# Editing a minibinder against a Paenibacillus DUF5301 protein

The target was a DUF5301 domain-containing protein from Paenibacillus kribbensis, possibly a single domain of it. Its binding site consisted mainly of strands and their connecting loops, with hydrophobic side chains set among polar and charged ones.

Target sequence: MGQVNLEEIDTIEIIKSDDNPTNERKITVSDPKEIHQIINEFSQIQLKKSNSSPPSSDSYWITIRSKQERKLGLIILGEKNIVIYKYNSANPKNSIVSYEIISGYNGKLIQNLFK

Starting 66-residue minibinder: QNFFPDGGVITLEYALRNFDKLPPEPVPFLFDPDFYSAKQRKELAVLLAKKDYKAAKELYEEVKRQ

In the starting model, the binder's first helix lay against target Phe42, Leu72 and Ile84, and its second against target Trp61 and Val83. A long binder loop joined the two.

All structures were computed, and each effect reflects a prediction model's interface score rather than a measurement. Every mutant was compared with the parent sequence, meaning the best design up to that point.

## 1. K42L

K42L left predicted affinity about the same and was not kept. Lys42, in the binder's second helix, had formed a salt bridge with target Asp19, whereas leucine simply rested against that residue. The charge pair therefore appeared dispensable.

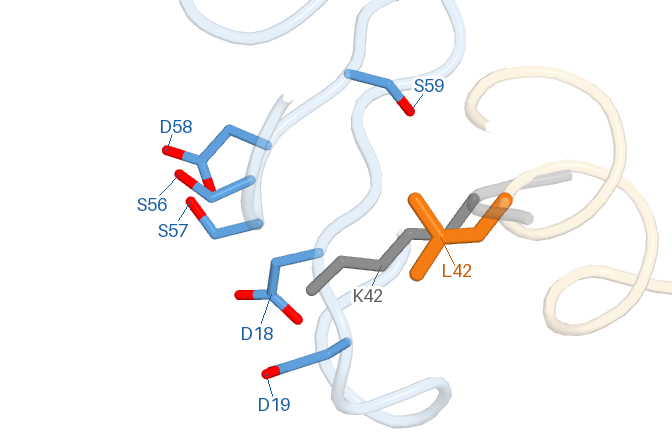
K42L near target Asp19 and Asp58, with the old side chain gray, the new one orange and target residues blue. In every panel, a dashed line is a polar contact in that particular model; some don't hold up in repeat predictions, and the text doesn't count them.

## 2. F4Y+L16M

F4Y+L16M scored level with the parent sequence, which stayed in place. Binder loop position 4 made no lasting target contact with either ring. In the first helix, Met16 retained leucine's contacts with target Leu6, Ile64 and Leu72 but lost Phe42, Leu74 and Ile84. Another hydrophobic side chain apparently sufficed.

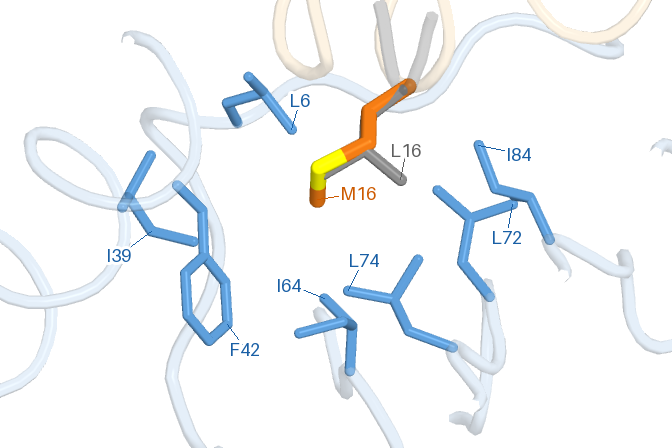
L16M among target Leu6, Phe42, Ile64, Leu72, Leu74 and Ile84.

## 3. R41K

The predicted effect of R41K was neutral, so arginine stayed. Lysine at this second-helix position preserved the salt bridge to target Glu24 and the contact with Trp61, giving up Ile15. Both side chains offer a positive charge on a long stem, which may explain their equivalence.

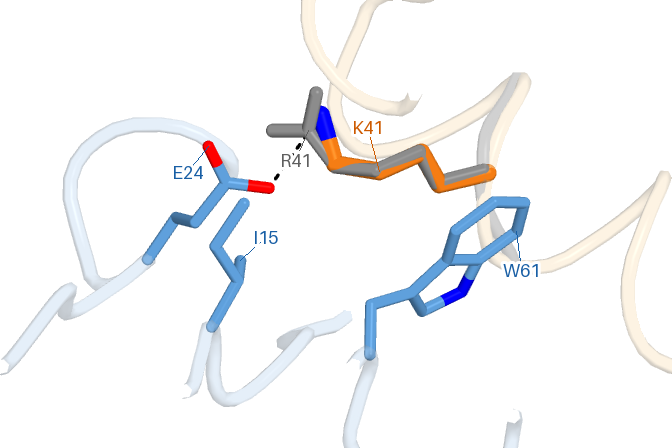
R41K beside target Ile15, Glu24 and Trp61.

## 4. P23N+F31N

P23N+F31N was predicted to improve binding and became the parent sequence. In the binder's long loop, Pro23 had only grazed target Val97, while Phe31 had lain against target Tyr85 and Ile96, its backbone hydrogen-bonded to Tyr85 and Tyr87.

Neither asparagine held a consistent contact. However, binder Val27 gained packing against target Asn94 and Ser95, and binder Leu30 against target Tyr85. The loop may have settled more favorably, though neither edit could be credited alone.

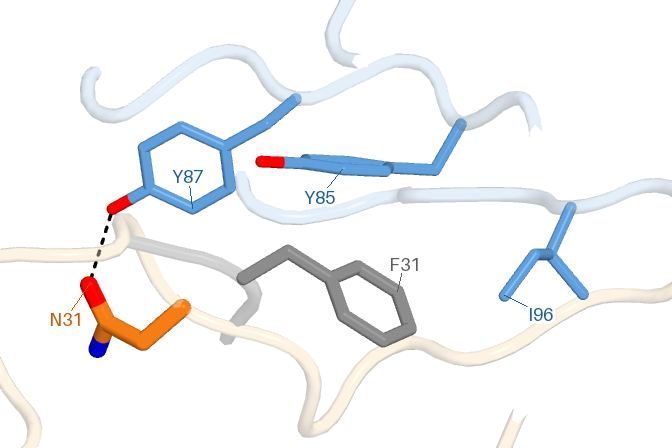
F31N with target Tyr85, Tyr87 and Ile96.

## 5. V27A+K50Y

Predicted affinity hardly moved with V27A+K50Y, and the pair was dropped. Binder Ala27 lost packing against target Asn94 but kept their backbone hydrogen bond, which needs no particular side chain. In the second helix, Tyr50 only skimmed target Ser53 to Pro55, much as lysine had skimmed Ser53.

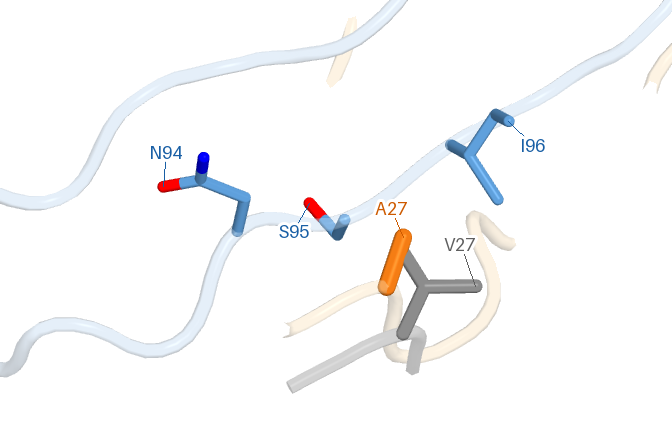
V27A alongside target Asn94, Ser95 and Ile96.

## 6. R17L

R17L was expected to leave affinity essentially unchanged and was not adopted. This first-helix edit removed a salt bridge to target Glu7, preserved packing against Leu6 and added backbone hydrogen bonds to target Gly2 and Gln3. These may have offset the lost charge pair.

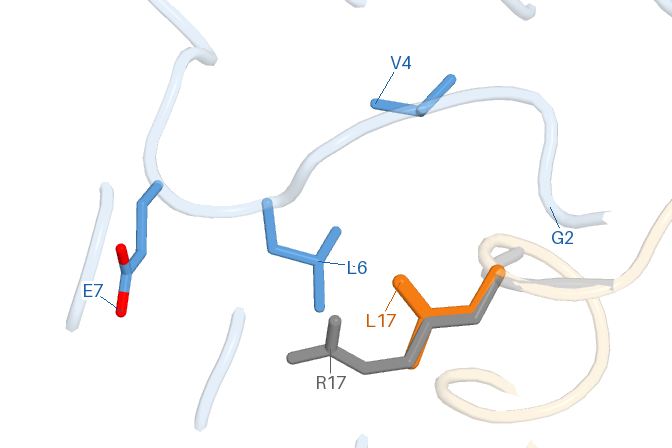
R17L near target Gly2, Val4, Leu6 and Glu7.

## 7. A45Y

With A45Y, predicted affinity decreased sharply, and alanine was retained. Ala45, in the second helix, had sat just within reach of target Ser59, Trp61, Ile75 and Leu77. Tyrosine pressed against them all, but binder Val9, Leu22 and Arg41 lost contacts with target Ile102, Val97 and Ile15, respectively. The ring probably needed more room than the site offered.

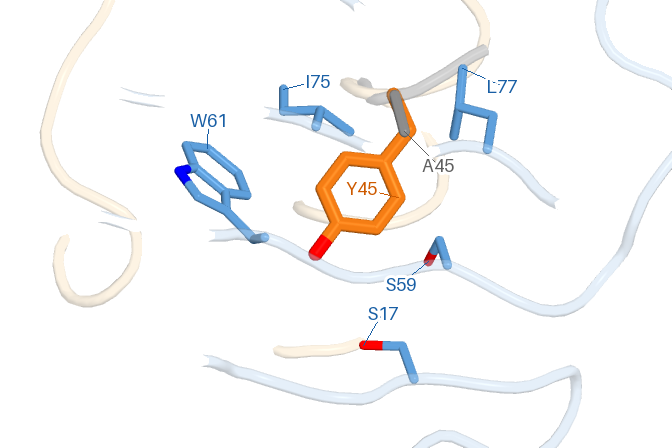
A45Y facing target Ser59, Trp61, Ile75 and Leu77.

## 8. A49E

A49E was predicted to impair binding and was discarded. Ala49, also in the second helix, had touched target Asn81 and bonded through its backbone to Ser98. Glutamate instead reached target Pro55 and Leu77 and hydrogen-bonded to Ser56. Binder Leu48 and Lys51 lost their packing against target Val83 and Ser98, suggesting that the longer side chain unsettled this end of the helix.

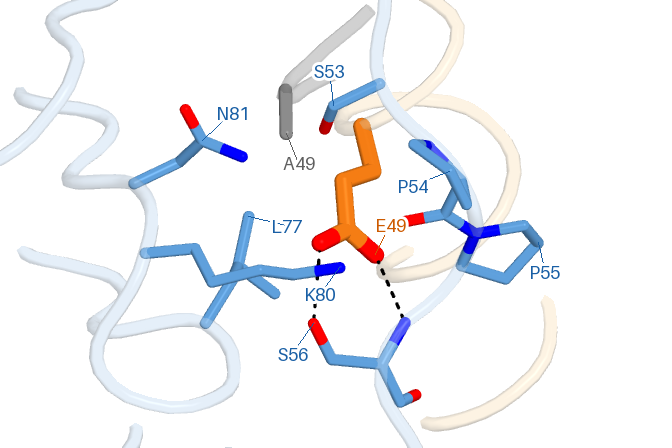
A49E among target Pro55, Ser56, Leu77 and Asn81.

## 9. D20P+P24E

D20P+P24E was inferior by the score, so the parent sequence stood. Binder Asp20 had formed a salt bridge with target Lys86 and a hydrogen bond to Gly2; proline made only a backbone bond to Lys86. Binder loop position 24 traded packing against target Ser95 for a hydrogen bond to Ser89. The lost charge pair, a proline in the first helix or a looser loop could each have contributed.

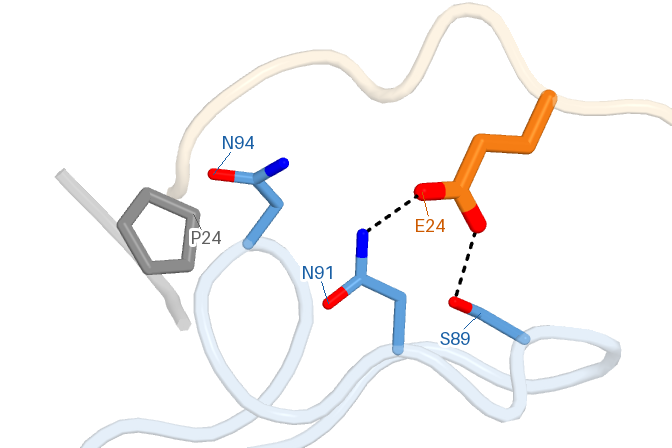
P24E near target Ser89, Asn91 and Asn94, with the old binder overlaid on the new pose.

## 10. L22V+A49W

L22V+A49W was expected to reduce affinity and was not carried forward. In the first helix, the shorter Val22 scarcely reached target Val97 and Tyr99, where leucine had packed. Binder Trp49 spread over target Ser52, Ser53, Pro55, Leu77 and Asn81 and hydrogen-bonded to Ser50. Binder Leu48 and Lys51 lost the same contacts as with A49E, again suggesting crowding, although L22V may have shared the cost.

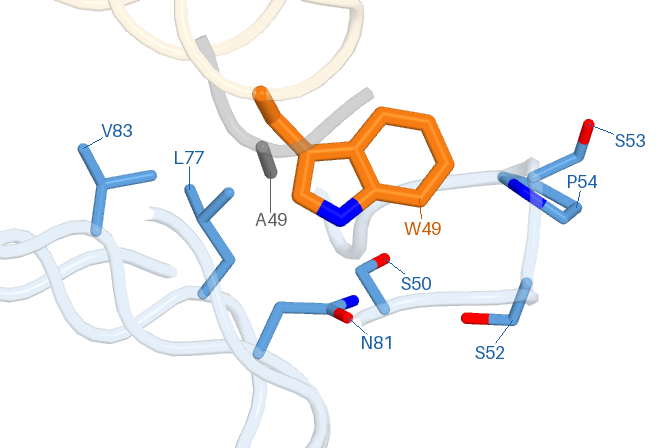
A49W with target Ser50, Ser52, Ser53, Leu77 and Asn81.

## 11. P28D

Predicted affinity increased with P28D, which joined the parent sequence. Binder Pro28 had brushed target Pro92 and Asn94, and aspartate only brushed Lys93, so direct contacts explained little. Binder Phe29 gained packing against target Ile96, as did binder Thr11 and Glu13 against target Ser43 and Phe42, while binder Val27 and Leu30 lost some contacts. A freer loop or a negative charge near the lysine might have helped.

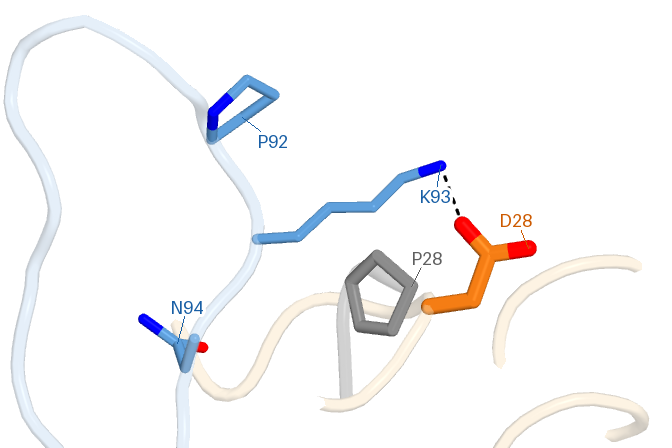
P28D beside target Pro92, Lys93 and Asn94.

## 12. L44Q

The predicted effect of L44Q was strongly negative, and leucine stayed. Leu44, in the second helix, had rested on target Trp61. Glutamine found no stable partner and the binder shifted, losing contacts with target Leu6, Val97 and Ile102. A polar amide was probably a poor replacement for hydrocarbon against the tryptophan ring.

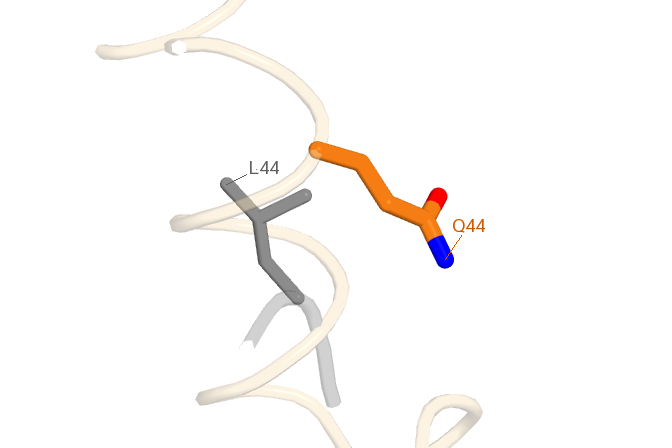
L44Q with the old binder overlaid on the new pose and no target residue near enough to draw.

## 13. A38E

A38E made little difference to predicted binding and was set aside. In the second helix, Glu38 kept alanine's contact with target Pro21 and also met target Glu24. The added packing may have balanced repulsion between the like charges.

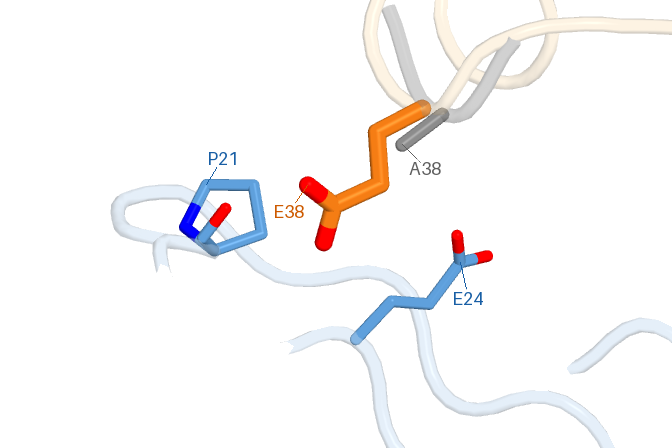
A38E next to target Pro21 and Glu24.

## 14. D28F+N31H

D28F+N31H was predicted to impair binding, and neither edit was kept. Binder Phe28 gained a backbone hydrogen bond to target Asn94 but removed the charge near target Lys93. In the parent sequence, binder Asn31 had by now come to pack against and hydrogen-bond with target Tyr85 and Asn94; histidine held neither. Either loop edit could have been responsible.

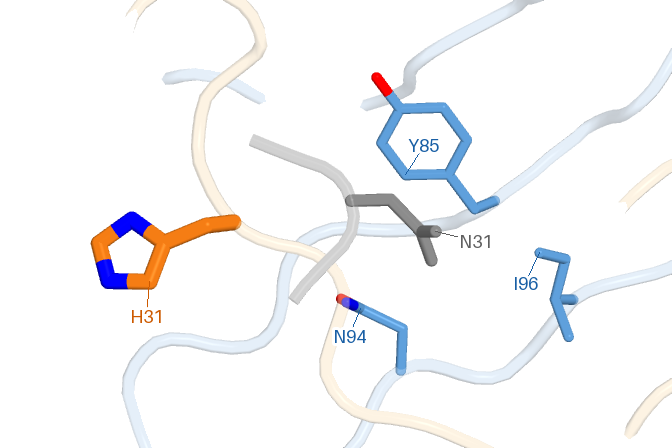
N31H near target Tyr85, Asn94 and Ile96.

## 15. E25W+A45V

For E25W+A45V, predicted affinity decreased, leaving the parent sequence unchanged. Binder loop position 25 kept its backbone bond to target Ile96. Binder Val45 packed against target Ile75 and Leu77 more closely than alanine had, while binder Val46 and Leu48 lost target Ser56 and Val83. This echoed the apparent crowding by tyrosine, though the valine was not tested alone.

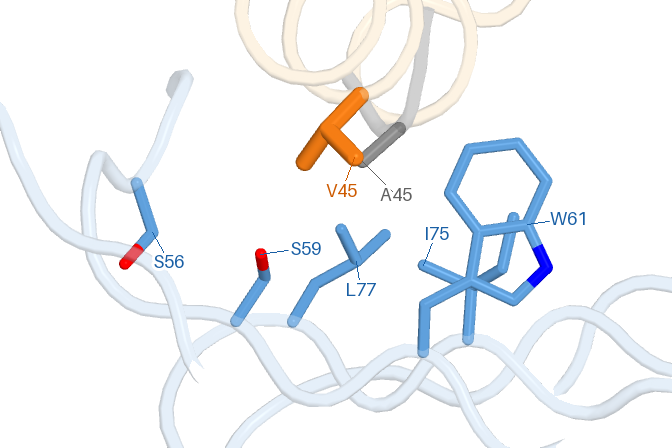
A45V facing target Trp61, Ile75 and Leu77.

## 16. N31G+V46P

N31G+V46P was neither superior nor inferior by the score and was not retained. Binder Gly31 kept the backbone bond to target Tyr85 but lost asparagine's other contacts, suggesting that the amide was not essential. In the second helix, Pro46 gave up valine's contact with target Ser56 and lay loosely near target Ser53 and Leu77. A new salt bridge from binder Lys42 to target Asp58 may have compensated.

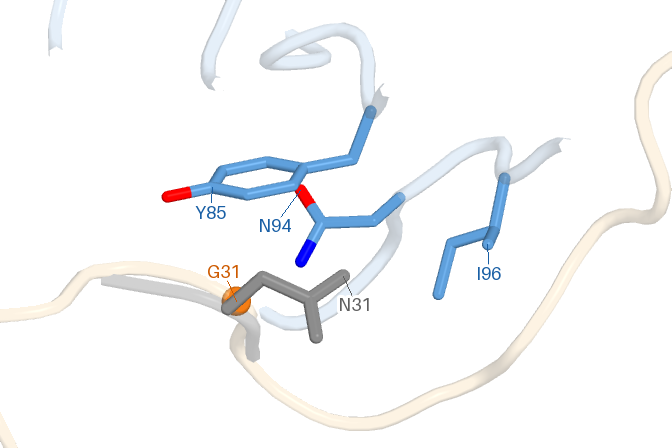
N31G with target Tyr85, Asn94 and Ile96.

## 17. R17K+L44F

R17K+L44F had no appreciable predicted effect, so the parent sequence remained. Binder Lys17 still touched target Leu6 but lacked arginine's salt bridge to Glu7. Binder Phe44 lay against target Trp61 as leucine had. Set beside L44Q, this suggested that hydrophobic character mattered more there than exact shape.

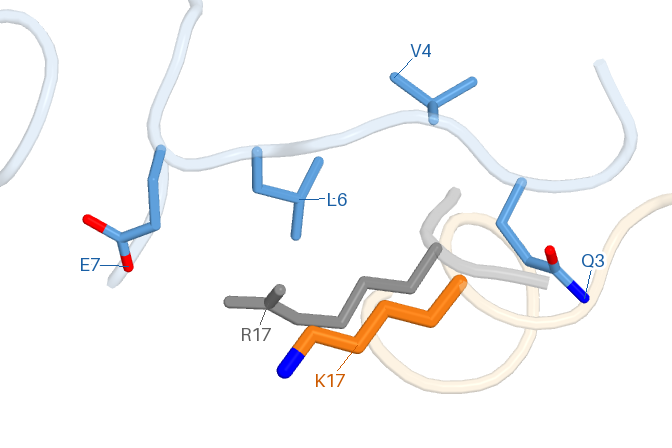
R17K near target Gln3, Val4, Leu6 and Glu7.

## 18. K51Q

Predicted affinity held steady with K51Q, which was not adopted. In the loop after the binder's second helix, glutamine leaned on target Ser98 just as lysine had, so that contact did not seem to need a charge.

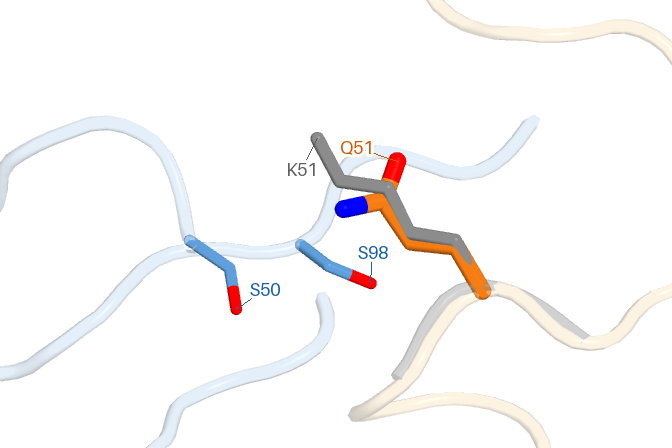
K51Q beside target Ser50 and Ser98.

## 19. V27I

V27I scored about the same as the parent sequence and was not kept. In the binder's long loop, isoleucine reproduced valine's backbone bond to target Asn94 and its packing against Asn94 and Ile96. The extra carbon brought no evident benefit.

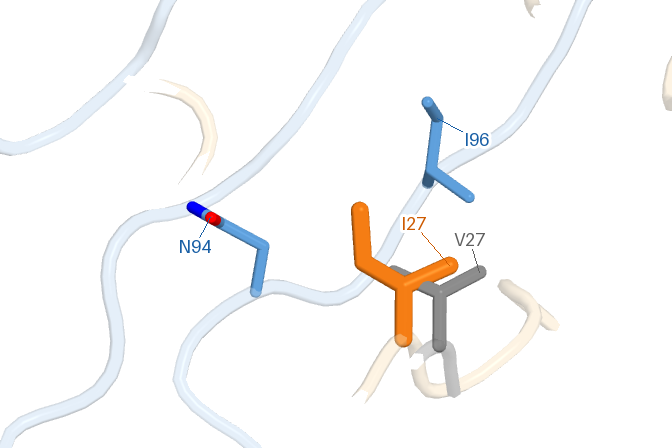
V27I against target Asn94 and Ile96.

## What the predictions favored

The best design carried P23N+P28D+F31N and was far superior to the starting binder by the score.

Final sequence: QNFFPDGGVITLEYALRNFDKLNPEPVDFLNDPDFYSAKQRKELAVLLAKKDYKAAKELYEEVKRQ

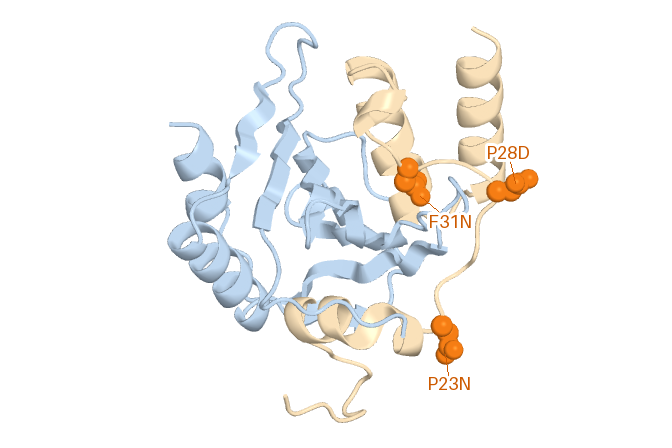
The final complex, with the target pale blue, the binder pale orange and side chains that differ from the start as orange spheres.

The predictions favored hydrophobic packing from both interface helices. Binder Leu12, Leu16, Phe19 and Leu22 covered the surface around target Phe42, Leu72, Ile84 and Val97, although Leu12 and Phe19 were never edited. Binder position 44 suited leucine or phenylalanine against target Trp61, while positions 45 and 49 did best as alanine.

In the binder's long loop, the models favored asparagines at 23 and 31, introduced together, and aspartate at 28, with backbone hydrogen bonds to target Tyr85, Asn94 and Ile96. The salt bridges from binder positions 17 and 42 each appeared optional.

The predictions argued most strongly against polar glutamine at binder position 44 and a bulky ring at 45. They also disfavored larger residues at 49 and the pairs D20P+P24E, D28F+N31H and E25W+A45V. On this target, enlarging a small side chain at 45 or 49 added local contacts but cost others, and predicted affinity fell in every mutant that did so.